# Mutating a minibinder against 5-deoxy-glucuronate isomerase

The target was 5-deoxy-glucuronate isomerase from Actinomycetes.

Target sequence: MSYGANDPRSAIAAGRQTPARPNAPAQFLDLSELEPDEISSLGSRTWWVRGQNMVVAHTQARAGERLERAGQADEYMVVFPDAGAVAEIGTGTDKATVTDRSVVVVPAGDSHVEVRSDTTVVRLFSVRSADLLDRCRNRSAYAEPDPNVAPFEPWPDPVDGPRVRIYPVADHPYEPGRFGRIFRCSTVMVNLFDADFGPRDPANLSPHHHDDFEQYSLTVAGRWVHHIRTPWTRDLADWRPDEHVEVASPSVTVIPPPAVHTSRSVGQGVNQLIDVFCPPRLDFSERPGWVLNDAEYPLPPGARP

Starting binder: MKEGFDRMSEEERQALKDELKEKYGDDAEVIDDVFDLFRDDDATYDEQQDEMRRLHAENRDAFDDAFDRLQQ

Predicted structure:
């Protein structure tokens, strides 16, 4: 909060004065309505989207497609959101097989994802993946860093060192009261929410905001409305109206801090959403039982278990 | 969400149920439970979602087929 320099109350708020800056808008990318950024020789279709700290590659992959990384700076995640996904994940020293909906952690360095069935592949990279930044269709939004977003720093390396890690969704069947299915690595956290069958009850929404980190909301099935309120600043020219944006699937919505937001399914069939954070959320990681793979990934120094 | 189910007569519901149970054979128990769920007018939204999530986890293919047919 800040008062203008000529406002008498500025003397009261000294020491907590923050320069006035426009809050960044949310970005709503309904990929079902956008041409892909890349089409491979096999016909796989890829869209690249970024935020301040993360890059999303959404690929509708054809069987036989090989998705490679060379010299990847840090761990990344590969999410297979669709039933029946079959793929091999490999590095120079490690190999593993995906056979259904899964979250995969892939080490830094050289790696590949070789798809064996037509399926969706979502790859999630930290912003330290510098070669990917110029590929993102919304890169111009990040020509200047968003000052509201804390700079990216990776979390500690995994217990027993980096390797390909596969977390099949089927190993974590639905449990009443559990908040989705949360997995993380040293760079990224995902929450694979339980599906909504039919539209959500509009009388039971959960609007919230974050002070200094982004949320990426990836719709992978159904239709959704994102409700976004950008807080007022002291400069009226920077105010934004509330937004109520319907998207189909797939889509990527980038929600910057400190936007107040909530999302609701509106589709009549299956509705599925994945939330992504980069770096991982400390508050979720400190709650026992929330991060399903927490035994493999130490908390940052000074965090309480 | 129940519009397909509600438009059907009881005879149409039984015919569809029998069709799905024949298709899924030994894995058909989820079909009975999906029909029971759609018939339950007293369940809350949260109760319906909890049950659908359980049934979907039990037999994804059978659940998806039944749900798609009944919600249309």
């Amino acid at each position: 909060m800040s008062y203008g320099a000529n406002d008498p109350r500025s003397a009261i708020a000294a020491g907590r004065q923050t320069p006035a800056r426009p809050n960044a808008p949310a970005q709503f990318l309904d990929l079902s309505e956008l041409e892909p950024d890349e089409i491979s020789s096999l016909g796989s279709r890829t869209w690249w989207v970024r935020g301040q700290n993360m890059v999303v590659a959404h690929t509708q992959a054809r069987a036989g497609e090989r998705l490679e990384r060379a010299g990847q700076a840090d761990e990344y995640m590969v999410v297979f959101p669709d039933a029946g996904a079959v793929a091999e994940i490999g590095t120079g020293t490690d190999k593993a097989t995906v056979t259904d909906r899964s979250v995969v952690v892939v080490p830094a360095g050289d790696s590949h994802v070789e798809v064996r069935s037509d399926t969706t592949v979502v790859r999630l990279f930290s912003v330290r993946s510098a070669d990917l930044l110029d590929r993102c269709r919304n890169r111009s939004a990040y020509a200047e860093p968003d000052p509201n977003v804390a700079p990216f720093e990776p979390w500690p390396d995994p217990v027993d060192g980096p390797r390909v890690r596969i977390y099949p969704v089927a190993d974590h069947p639905y449990e009443p009261g559990r908040f989705g299915r949360i997995f993380r690595c040293s760079t990224v956290m995902v929450n694979l929410f339980d599906a909504d069958f039919g539209p959500r009850d509009p009388a039971n929404l959960s609007p919230h905001h974050h002070d200094d980190f982004e949320q990426y909301s990836l719709t992978v099935a159904g239709r959704w409305v994102h409700h976004i309120r950008t807080p007022w600043t002291r400069d009226l020219a920077d105010w934004r109206p509330d937004e109520h944006v319907e998207v189909a699937s797939p889509s990527v919505t980038v929600i910057p801090p400190p936007a107040v937001h909530t999302s609701r399914s509106v589709g009549q069939g299956v509705n599925q959403l994945i939330d992504v954070f980069c770096p991982p959320r400390l508050d979720f990681s400190e709650r026992p039982g929330w991060v399903l793979n927490d035994a493999e990934y130490p908390l940052p120094p000074g965090a309480r278990p | 969400m129940k519009e397909g189910f509600d438009r059907m007569s009881e005879e149409e519901r039984q015919a569809l149920k029998d069709e799905l149970k024949e298709k899924y054979g030994d894995d058909a128990e989820v079909i009975d439970d999906v029909f029971d769920l759609f018939r339950d007018d007293d369940a809350t939204y949260d109760e319906q979602q909890d049950e659908m999530r359980r049934l979907h986890a039990e037999n994804r293919d059978a659940f998806d087929d039944a749900f798609d047919r009944l919600q249309q």

All structures and binding outcomes here were predicted by computation, not measured experimentally.

## R60→V

R60→V, in the binder's fifth helix, gave a far poorer predicted binder than the start. The arginine had lain against target A83 and formed a salt bridge with target D100, despite the like charge of target R101 nearby. The variant could not be placed reliably, but a short hydrophobic side chain plausibly suited this charged patch badly.

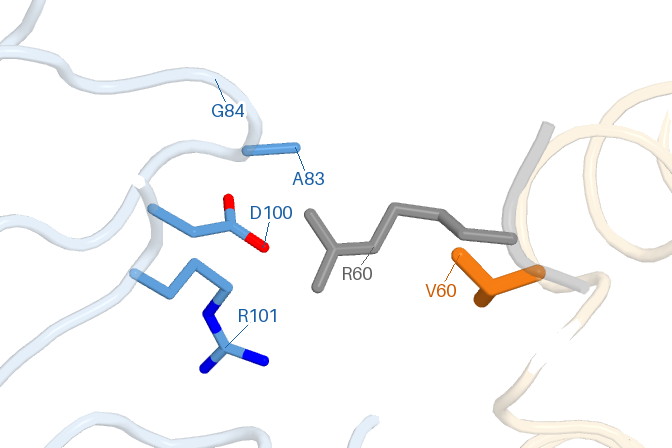
R60→V overlaid on the earlier pose, with the old side chain gray, the new one orange, and target A83, G84, D100 and R101 blue. Throughout, dashed lines are the polar contacts of just the one model drawn; the description keeps to bonds found in a majority of the models.

## Q49→R

Predicted binding was weaker with Q49→R in helix 4. Glutamine had hydrogen-bonded to the backbone of target F197. Such bonds demand precise reach, which the longer arginine may have lacked, although the variant's placement was too uncertain to tell.

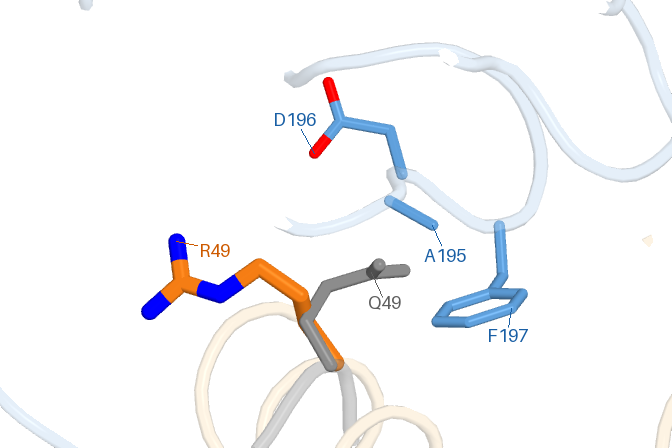
Q49→R beside target A195, D196 and F197.

## Q71→S

Q71→S, in helix 5, outperformed the start in silico and gave the best design so far. Glutamine had only grazed target Q268 and G269, and serine just brushed Q268. These faint contacts did not explain the gain.

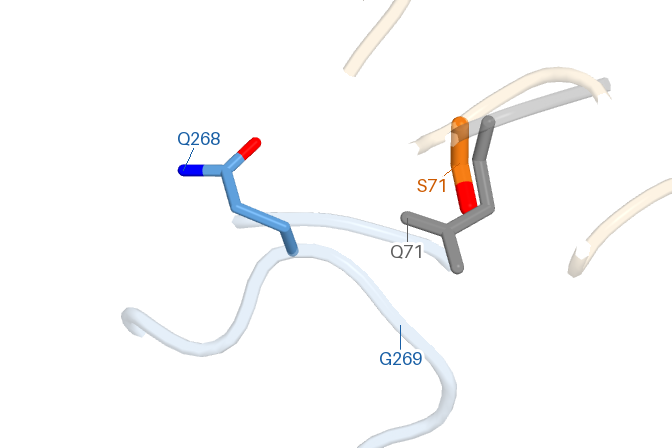
Q71→S with target Q268 and G269.

## M52→K

With M52→K in helix 4, predicted affinity decreased. Methionine had rested against target F197. Lysine kept that contact and added a hydrogen bond to its backbone, but binder M1 lost its contact with target G198. That loss, or the cost of partly burying a charge beside an aromatic ring, may have outweighed the new bond.

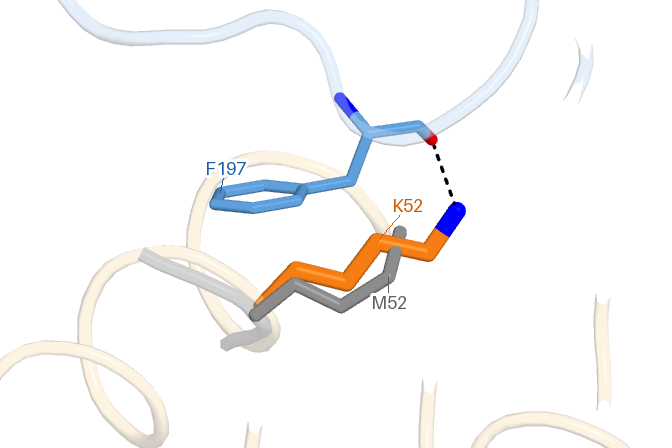
M52→K next to target F197.

## Y45→F/R60→L/F63→M

The modelled interaction got much weaker with Y45→F/R60→L/F63→M, spanning helices 4 and 5. Binder Y45 had lain against target R200 and D201, binder R60 had engaged target A83 and D100, and binder F63 had met target F197. No dependable arrangement emerged for the variant. The mutations' effects could not be separated, though position 60 had again become hydrophobic.

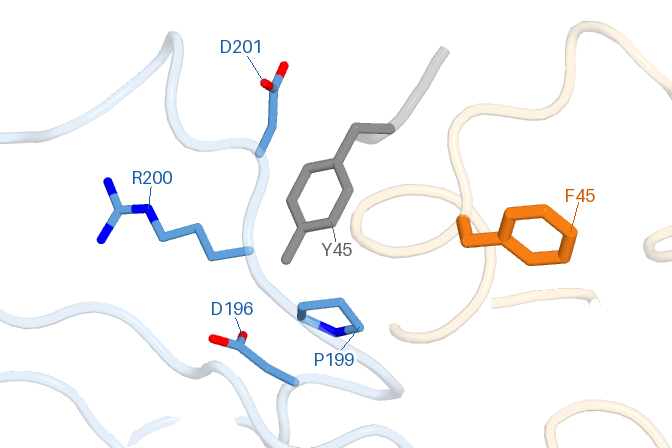
Y45→F overlaid on the earlier pose, near target D196, P199, R200 and D201.

## Y45→Q

Y45→Q alone, in helix 4, greatly underperformed the best design so far in silico. How this variant would sit on the target was unclear. Glutamine is polar but lacks a broad ring, so tyrosine's flat surface against target R200 and D201 probably mattered.

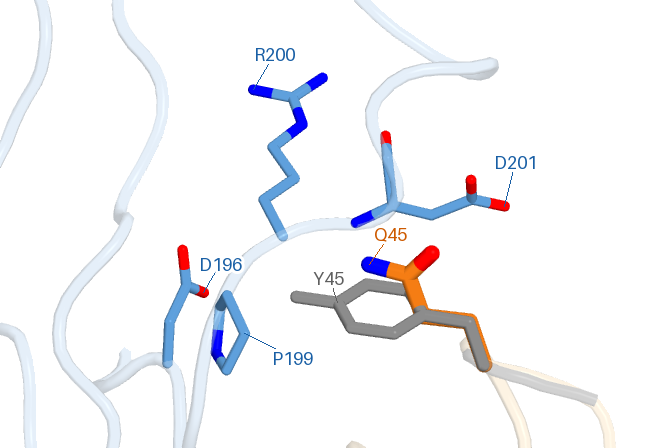
Y45→Q superimposed on the earlier pose, with target D196, P199, R200 and D201.

## R53→H

Predicted affinity increased with R53→H in helix 4, and the mutation was carried forward. Histidine preserved arginine's contacts with target Y174, D194 and F197 and its hydrogen bond to the target A195 backbone, while also settling against A195. The salt bridge to target D196 disappeared, as did the close contact of binder R60 with target A83. A compact ring's fit was apparently worth more here than the charge pair.

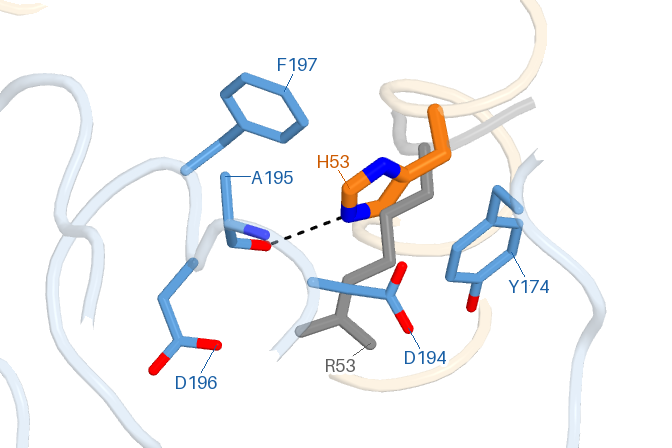
R53→H among target Y174, D194, A195, D196 and F197.

## D64→L

D64→L, in helix 5, made a better predicted binder and was kept. Aspartate had made no lasting contact, whereas leucine lightly touched target F197 and V270. Replacing a charge at the edge of this hydrophobic patch may have helped, though the contacts were thin evidence.

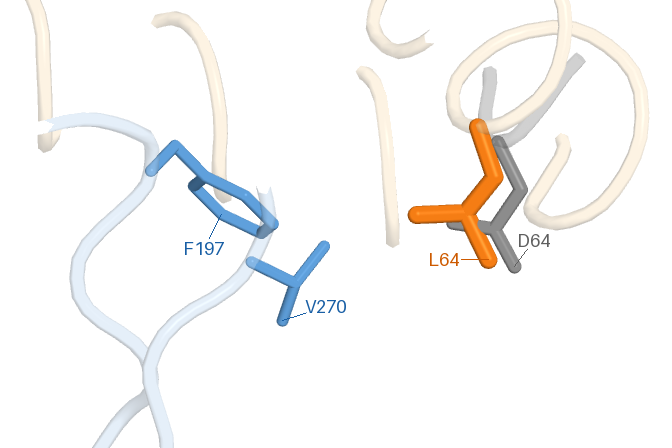
D64→L with target F197 and V270.

## S71→A

Predicted binding was essentially unchanged by S71→A in helix 5, so serine stayed. In the best design so far, serine had come to hydrogen-bond with the backbone of target Q268, a residue that alanine merely skimmed. The bond therefore seemed to contribute little.

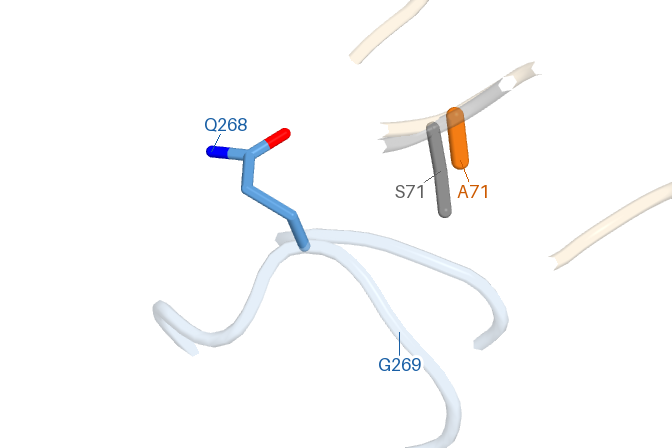
S71→A near target Q268 and G269.

## Q49→H

Q49→H, in helix 4, yielded a poorer predicted binder. Glutamine had both touched target F197 and bonded to its backbone, while histidine leaned on target Y174 instead. The new ring contact apparently could not replace the flexible amide's interactions.

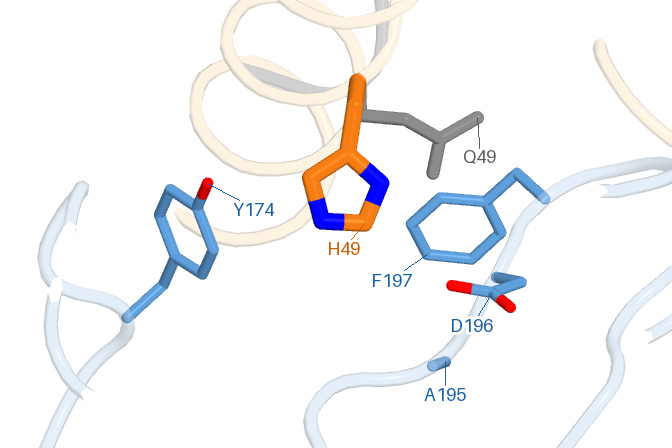
Q49→H with target Y174, A195, D196 and F197.

## F63→E

The modelled interaction got weaker with F63→E in helix 5. Phenylalanine had nestled against target F197, but glutamate found no stable partner on the target. A carboxylate prefers water to a nonpolar ring, so lost hydrophobic packing was the likely cause.

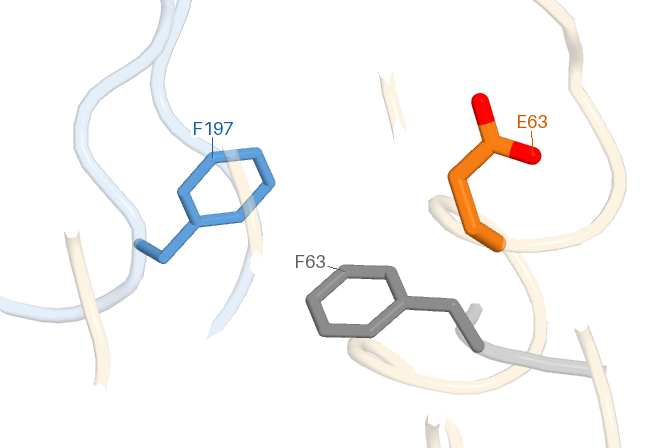
F63→E and target F197.

## Q49→L

After Q49→L in helix 4, predicted affinity decreased sharply. The variant had no trustworthy placement, and leucine's side chain could not have made glutamine's hydrogen bond to the target F197 backbone. Together with arginine and histidine, it suggested that this position needed a hydrogen-bonding group of a particular length and shape.

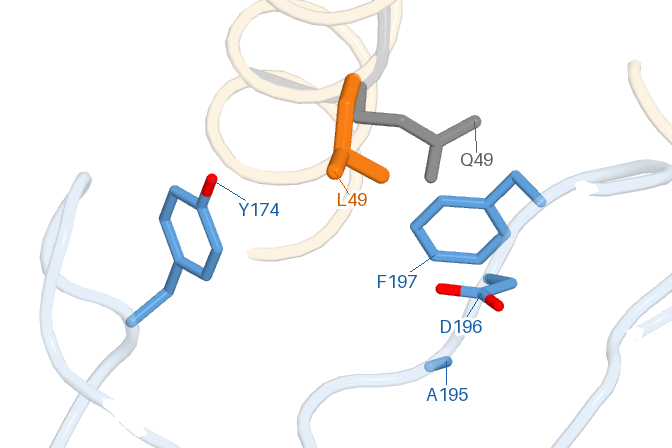
Q49→L overlaid on the earlier pose, beside target Y174, A195, D196 and F197.

## E3→Y/M52→H/F63→L

The variant E3→Y/M52→H/F63→L, altering helices 1, 4 and 5, underperformed by a wide margin in silico. Tyrosine reached target Q268 where glutamate had made no regular contact, and binder S71 also pressed against Q268. Histidine retained methionine's contact with target F197, but leucine lost the one phenylalanine had made. Binder M1 gave up both its contact with target G198 and its backbone hydrogen bond to target Q268. The losses presumably outweighed the gains, though no single mutation could be blamed.

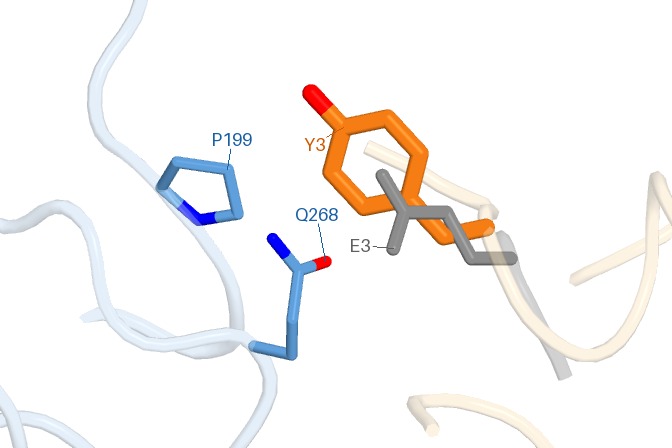
E3→Y near target P199 and Q268.

## M1→S/E3→R/Y45→V

Predicted binding was weaker for M1→S/E3→R/Y45→V, which changed the N-terminal loop and helices 1 and 4. Serine lost methionine's contacts with target G198 and Q268, and position 3 remained unengaged. Valine kept tyrosine's contact with target D201 but not with target R200, which instead formed a salt bridge with binder D46. Reduced packing by the smaller side chains was a possible cause, but their effects were not isolated.

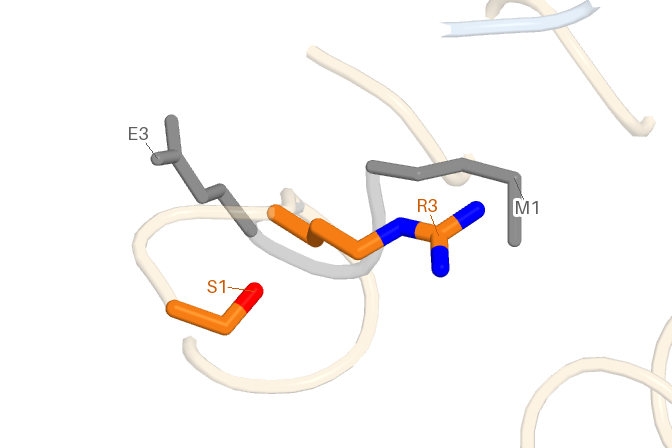
M1→S/E3→R with the old binder overlaid on the new pose and no target residue near enough to draw.

## E22→A/A57→D/R60→E

The modelled interaction got stronger with E22→A/A57→D/R60→E, in helices 2, 4 and 5, and all three mutations were kept. Position 22 had no persistent target contact before or after. Aspartate at the previously unengaged position 57 hydrogen-bonded to the backbone of target Y174. Binder R60 had by then only grazed target A83, whereas E60 formed a salt bridge with target R101. Either new interaction could have helped, and neither was tested alone.

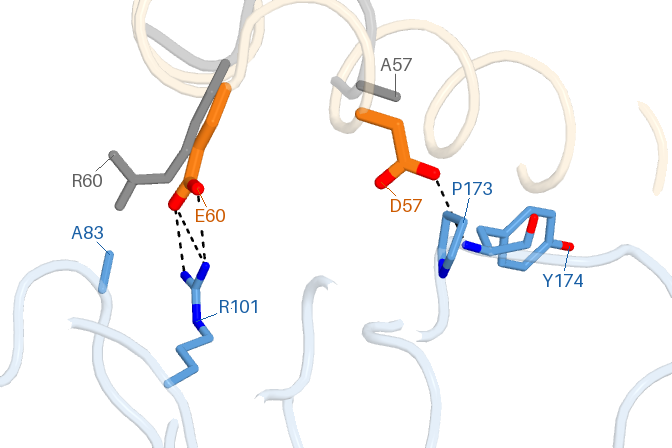
A57→D/R60→E with target A83, R101, P173 and Y174.

## The final design and what the predictions favored

The best design overall carried E22→A/R53→H/A57→D/R60→E/D64→L/Q71→S and was a far better predicted binder than the start, with a confidently modelled interface.

Final binder: MKEGFDRMSEEERQALKDELKAKYGDDAEVIDDVFDLFRDDDATYDEQQDEMHRLHDENEDAFLDAFDRLSQ

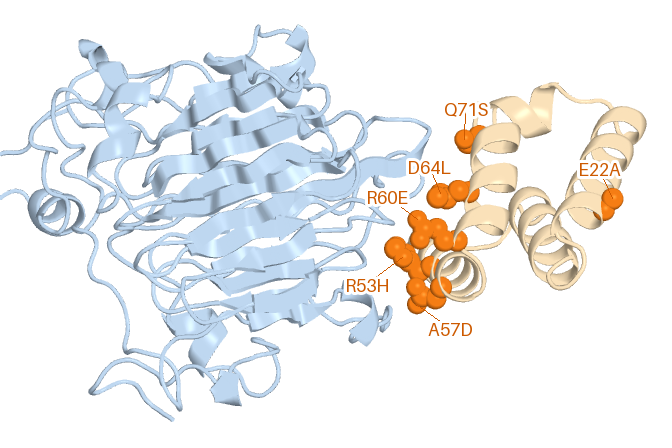
The whole final complex, with the target pale blue, the binder pale orange and side chains that differ from the start as orange spheres.

The predictions favored a binder that surrounded target F197 with nonpolar or aromatic side chains, here M52, H56, F63 and F67, with leucine preferred to aspartate at position 64. Binder Y45 supplied a broad ring against target R200 and D201, and binder M1 contacted target G198 and Q268.

Around that core, they favored well-fitted hydrogen bonds to the target's loop backbones, from binder Q49 to F197 and from the compact binder H53 to A195. Binder D50, never varied, bonded to target Y174. Acidic residues at binder positions 57 and 60, facing target Y174 and R101, were favored as part of a combined change. Serine and alanine served about equally at position 71.

The predictions argued against charges at binder positions 52 and 63, a hydrophobic residue at 60, removing the ring at 45, and replacing the glutamine at 49.